Student: The target is an HTH lysR-type domain-containing protein from Pseudomonadota: MRRTFNELYAFTVVARHRSFTSAAAHLGMSQSALSQTVKNLEENLGVRLLTRSTRSVSPTEAGERLLSRLGPQFDEMEDALEALNSDR

The starting design is an 87-residue minibinder: MSEEDEARREALRRELRRLVRRLLRKLKRHFDAEFVEEVEREIREALASAGDDIDKLERARALLRRLLDIIDRLEALLDEDEDEDED

This is the structural model for those sequences.
Amino acid sequence: MRRTFNELYAFTVVARHRSFTSAAAHLGMSQSALSQTVKNLEENLGVRLLTRSTRSVSPTEAGERLLSRLGPQFDEMEDALEALNSDR
Amino acid sequence: MSEEDEARREALRRELRRLVRRLLRKLKRHFDAEFVEEVEREIREALASAGDDIDKLERARALLRRLLDIIDRLEALLDEDEDEDED
């Protein structure tokens, strides 16, 4: 069973922004809640998806692969939902 | 106007109800309840706005089919090949 699409989406936003602060603003979440969401995802998958240094956030090799596969699908979903509501 | 247009409209609404039901069922398996309720609200508003406009109803159908396809692709990308063809 998969209940992780929300968490996967959050990860893709962090990975693209390379910043928890910027991604949290985009998602309308607190920075601490977003950080915990990504940690939960990594635990469920058993793999690190982000590296965090004192100065930067970036995807790991596994994170880049996951972003490459999932990012376009979430983009298409957002586009379809926006198009659905743009006919007034 | 014509009875053919009314029949087409009725068939389209029936298909739209089926697509919405299937989409919401898939979303409930993978997303939290708040996200699913938001999408359901957006779909209901879009269908209400379309009214009897066949072109808008057909556009809604295409978009719902696209959403279902996207979720199927996400499922496939995250699915392991375990239990496939197991008898």

How does it sit?

Tutor: The structures and binding effects here are inferred by computation, not observed. The binder's second and third helices lie against the target's helical stretch from R69 to N85. The end of its first helix and the following loop meet target F5 and N6.

Student: The first trial is H30->M + R66->K. Binder H30, ending helix 1, packs against target F5 and shares a backbone hydrogen bond with it; R66 grazes target E76 and A80. What is the impact on binding?

Tutor: Predicted strength decreases. M30 still meets target F5, but the hydrogen bond disappears, which may contribute. The starting design remains the working design.

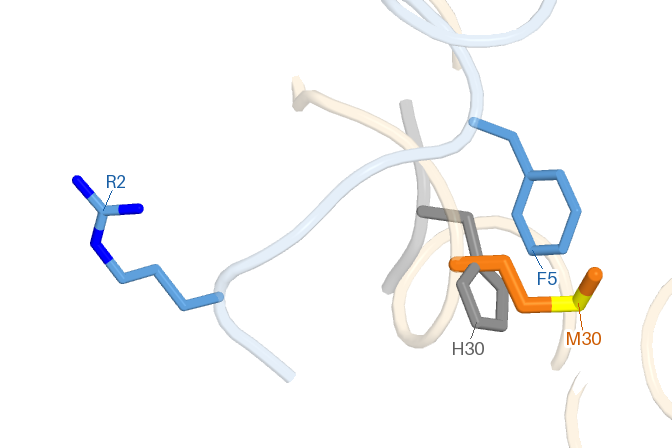
H30->M beside target R2 and F5, with the old side chain gray, the new one orange and target residues blue. Each close-up shows one of several predicted models, with close polar atoms joined by dashes; a bond that most other predictions lack is treated as absent in the text.

Student: In D32->S + F35->E + R59->M + R73->Y, loop residue D32 hydrogen-bonds to target N6, and R73 to target Q73 while pairing with E76. F35 and R59 make only glancing contact. How does it stack up?

Tutor: Far behind in the predictions, with no reliable placement. Removing both polar anchors may be responsible, though no replacement is isolated.

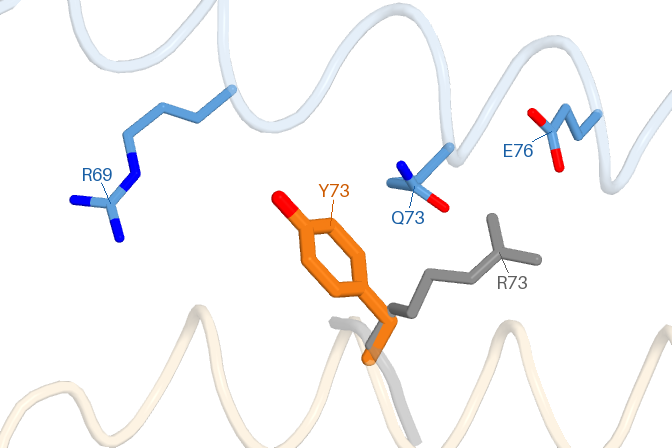
R73->Y overlaid on the earlier pose, near target R69, Q73 and E76.

Student: With F31->V + A60->W, loop residue F31 rests on target F5 and M77, while A60 brushes target L84. Is this a better binder?

Tutor: No, it is predicted to be much poorer. W60 reaches target L84, but V31 hardly touches anything, the pose shifts, and D32 loses its backbone bond to target N6. Valine may be too short, or tryptophan too bulky.

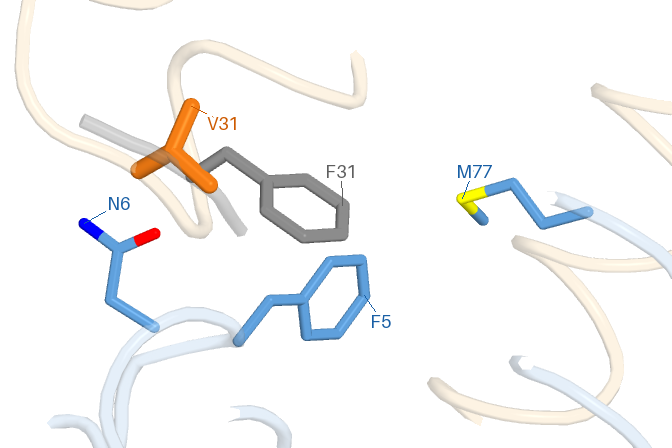
F31->V near target F5, N6 and M77.

Student: Binder A46 sits against target L84, and L67 against M77, A80 and L81. True or false: A46->D + L67->Y weakens binding.

Tutor: True, greatly so in the model, which finds no dependable pose. A charge and a large polar ring probably suit this hydrophobic surface poorly.

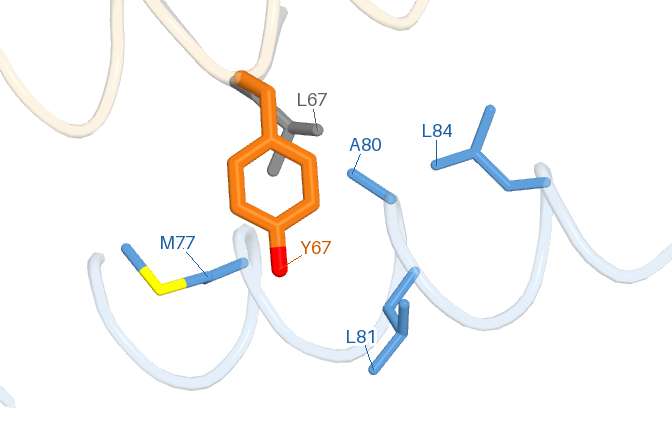
L67->Y near target M77, A80, L81 and L84.

Student: Binder I43 contacts target L84, and L74, in helix 3, nestles against target F5, Q73 and F74. Would I43->L + L74->R help or hurt?

Tutor: The prediction is that it hurts badly, leaving the pose uncertain. Burying a charge among aromatic rings seems the likelier cause, since the other replacement is conservative.

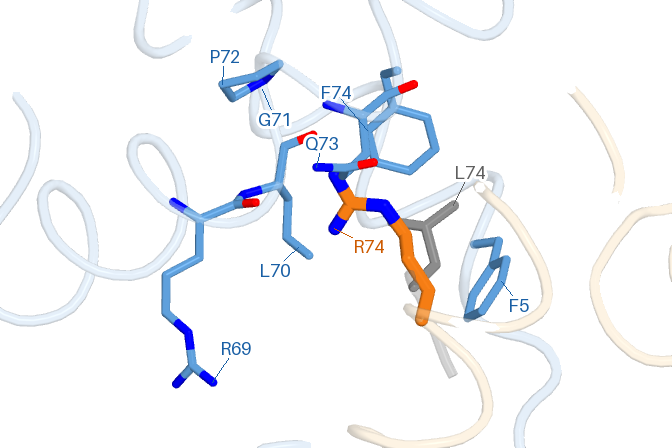
L74->R overlaid on the earlier pose, near target F5 and R69 through F74.

Student: S49->A + L74->P changes that same leucine and a serine skimming target D87 and R88. Does it reduce binding?

Tutor: Yes, predicted binding drops sharply, without a convincing pose. Proline probably sacrifices leucine's packing and disturbs the helix too.

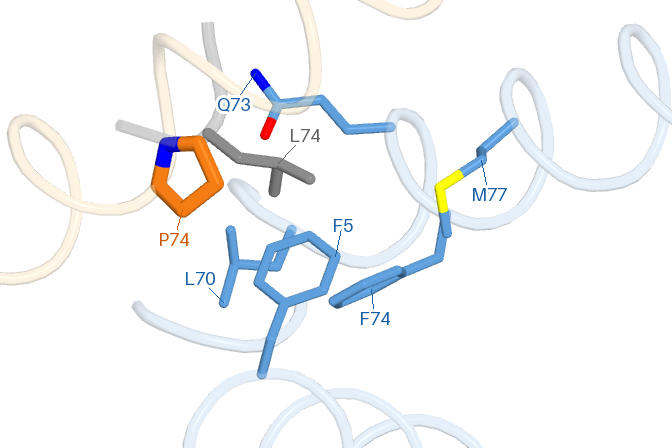
L74->P near target F5, L70, Q73, F74 and M77.

Student: Binder R29 grazes target R2 and R3, and E42, in helix 2, leans on target N85. What does R29->K + E42->F do?

Tutor: Predicted strength is essentially unaffected. Binder F42 and F35 both pick up target L81, but the extra packing brings no clear gain, so the working design stays.

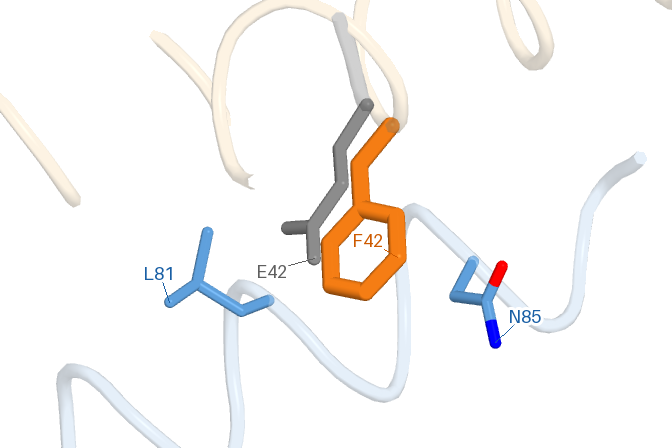
E42->F near target L81 and N85.

Student: In A46->L + R59->G + A60->L + I70->V, A46 contacts target L84 and I70 lies against Q73, E76 and M77, while R59 and A60 touch only lightly. How does it compare?

Tutor: It is modelled far behind. L46 and V70 keep the same partners, though binder L67 loses target M77. The contacts hardly explain so large a drop; glycine might destabilize helix 3.

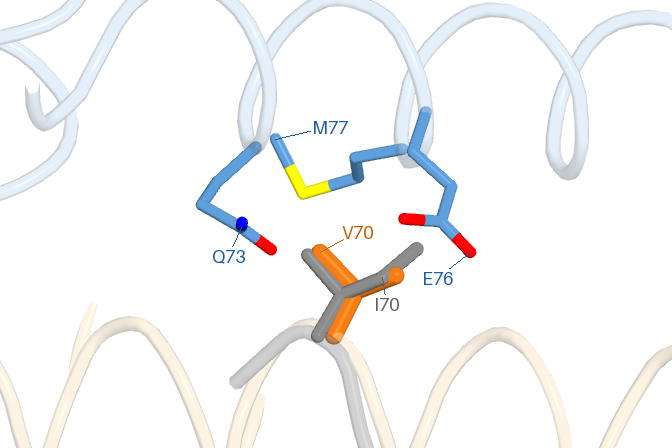
I70->V near target Q73, E76 and M77.

Student: F31->G + S49->G changes the ring on target F5 and M77 and the serine near target D87 and R88. Does it bind better?

Tutor: No, it is expected to be poorer. Position 31 loses its packing and D32 its backbone bond to target N6, as with valine. The ring may help seat this loop.

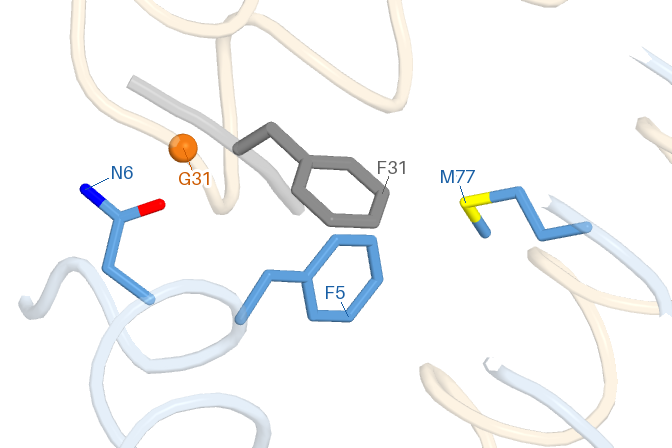
F31->G near target F5, N6 and M77.

Student: Binder E42 meets target N85, and L78, in helix 3, covers target F5 and L8. True or false: E42->I + L78->A weakens binding.

Tutor: False; predicted binding barely shifts, and neither is kept. A78 gives up most of its contact while I42 adds target L84, so a loss and a gain may cancel.

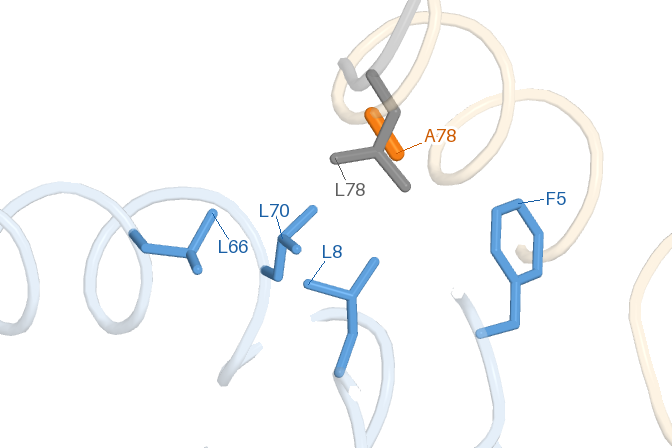
L78->A near target F5, L8, L66 and L70.

Student: F35->Q + L67->F + I71->F + L74->P replaces both leucines facing the target's middle stretch, from Q73 to L81, and two residues brushing target M77. Help or hurt?

Tutor: It hurts severely in the model, with no trustworthy pose. Proline is again a suspect, so the new rings cannot be judged separately.

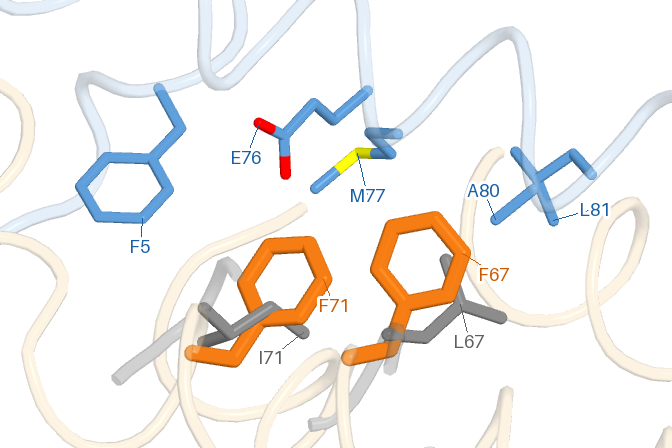
L67->F and I71->F overlaid on the earlier pose, near target F5, E76, M77, A80 and L81.

Student: D32->A + L74->A trims the hydrogen-bond partner of target N6 and the leucine against target F5, Q73 and F74. Is binding reduced?

Tutor: Yes, heavily, as computed. Both alanines make only faint contact and the pose shifts. Alanine suits helices, so lost interactions seem a likelier cause than helix damage.

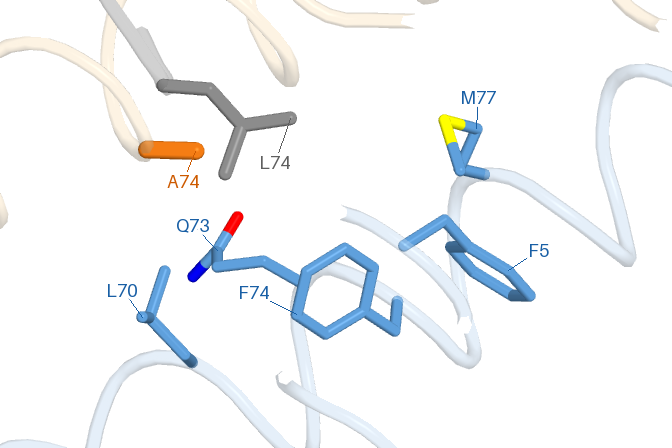
L74->A near target F5, L70, Q73, F74 and M77.

Student: Binder H30 packs and hydrogen-bonds with target F5, while D81, toward the binder's tail, has no steady partner. What is the effect of H30->G + D81->L?

Tutor: Predicted strength increases, and this becomes the working design. G30 keeps the backbone bond that methionine lost, binder L81 reaches target L45 and L66, and F31 gains target F74. Either a closer-fitting loop or the new hydrophobic contact could be responsible.

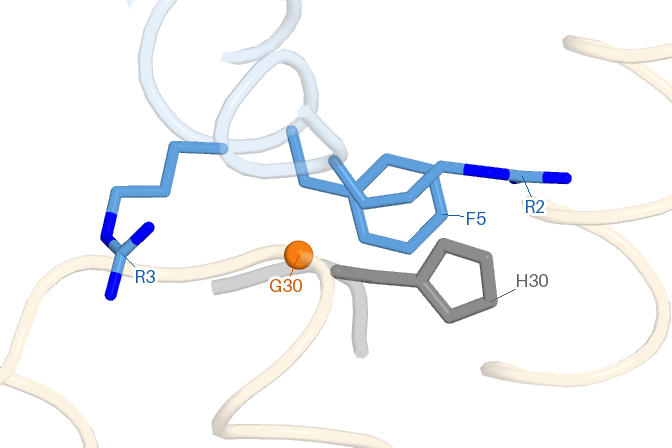
H30->G near target R2, R3 and F5.

Student: In E15->Q + E42->I + I70->V + E82->L, E15 and E82 lack steady partners, E42 now hydrogen-bonds to target N85, and I70 meets target Q73, E76 and M77. Where does it stand?

Tutor: Ahead, by prediction, and all four are carried forward. L82 reaches target M1, I42 packs against target L84 and N85, V70 keeps its partners, and Q15 stays out of contact. Broader hydrophobic coverage may help. I42 and V70 also appeared in variants that did not improve, so neither earns individual credit.

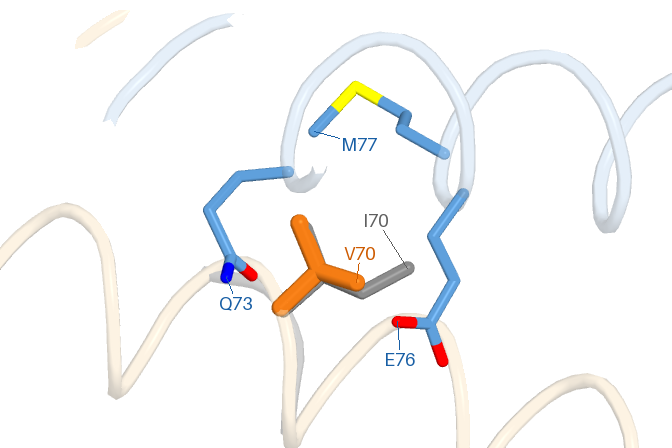
I70->V near target Q73, E76 and M77.

Student: Binder A60 grazes target L84, and L78 now rests on target T4 and F5. Is A60->I + L78->A a better binder?

Tutor: No, it is computed to be poorer. I60 gains packing on target L84, but A78 largely lets go and G30 loses a backbone bond to target T4. Shrinking L78 was tolerated alongside E42->I, so its cost may depend on context, or I60 may be unfavorable.

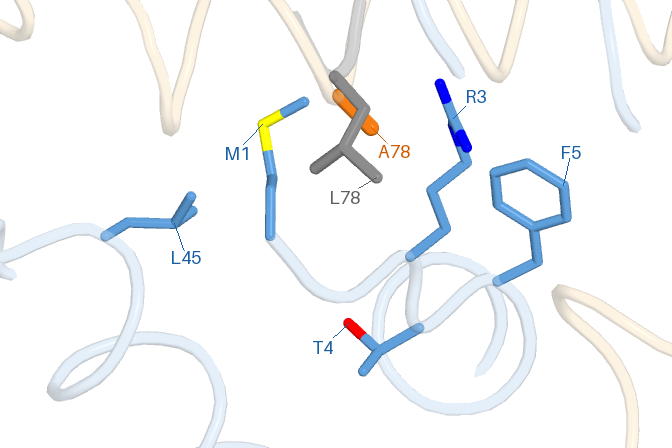
L78->A near target M1, R3, T4, F5 and L45.

Student: Binder L77 lies on target R69 and L70, and binder L81 on target L45 and L66. True or false: L77->I + L81->A weakens binding.

Tutor: False, predicted binding strengthens, making this the working design. I77 keeps the same partners, and as A81 withdraws, binder L82 gains target L45. The neighbors may fit better, though the contacts do not clearly explain the gain. A large side chain at 81 appears unnecessary.

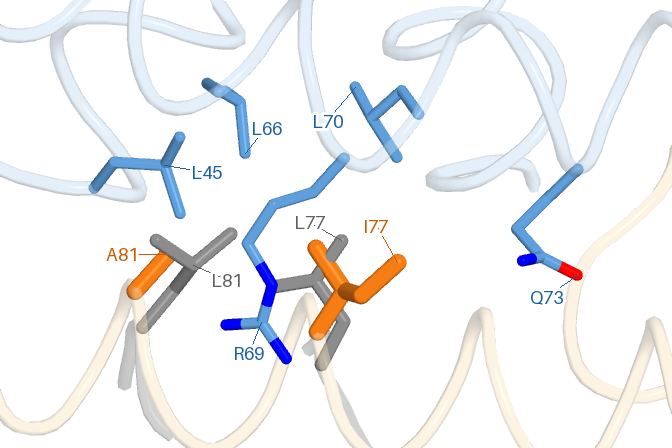
L77->I and L81->A near target L45, L66, R69, L70 and Q73.

Student: Binder E45 and R73 form salt bridges with target R88 and E76, respectively; I77 contacts target R69 and L70, and L82 target M1 and L45. Would E45->Y + R73->D + I77->F + L82->Q help or hurt?

Tutor: It is predicted to hurt greatly. The pose changes: Y45 moves onto target L81, L84 and N85, and F77 onto target L49, A62, R65 and L66. Both salt bridges vanish and Q82 has no steady contact. Placing aspartate near target E76 plausibly adds repulsion.

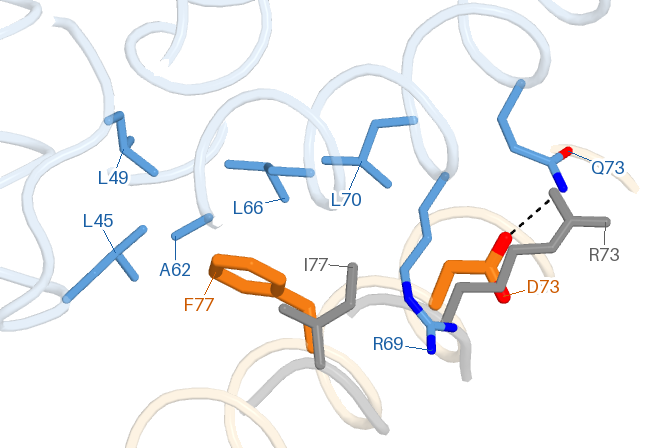
I77->F and R73->D with the old binder overlaid on the new pose, near target L45, L49, A62, L66, R69, L70 and Q73.

Student: Which design is best overall, and what does this target want?

Tutor: The best carries E15->Q + H30->G + E42->I + I70->V + L77->I + D81->A + E82->L. It is predicted to bind far better than the start, with a confidently modelled interface: MSEEDEARREALRRQLRRLVRRLLRKLKRGFDAEFVEEVERIIREALASAGDDIDKLERARALLRRLLDVIDRLEAILDEALDEDED

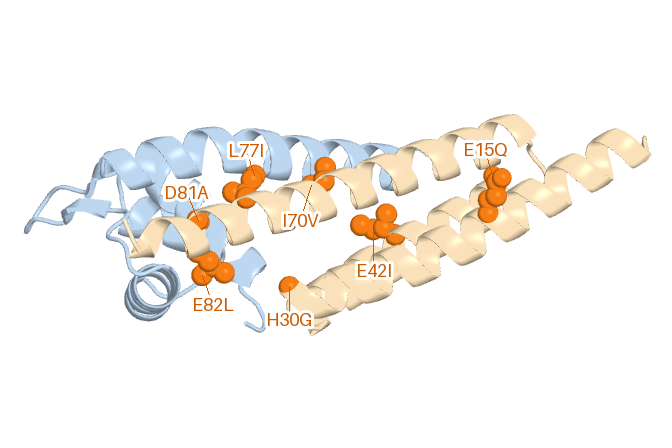
The final complex, with the target pale blue, the binder pale orange and side chains differing from the start as orange spheres.

Tutor: The predictions favor a hydrophobic center, with binder F31 and L74 against target F5 and F74, and binder L63, L67 and V70 along the target helix from Q73 to L84. Nonpolar I42, I77, L78 and L82 extend the binder's coverage, while its positions 30 and 81 can be small.

Around that center, they favor backbone bonds from G30 to target T4 and F5, D32 bonding to target N6, and complementary charges: binder R73 with target E76, and binder E45 with target R88.

They disfavor variants that shrink binder F31, put charge, proline or alanine at 74, add rings at 67, enlarge 46 or 60, or remove the positive charge at 73. Every trial combines replacements, so each single-position preference remains an inference.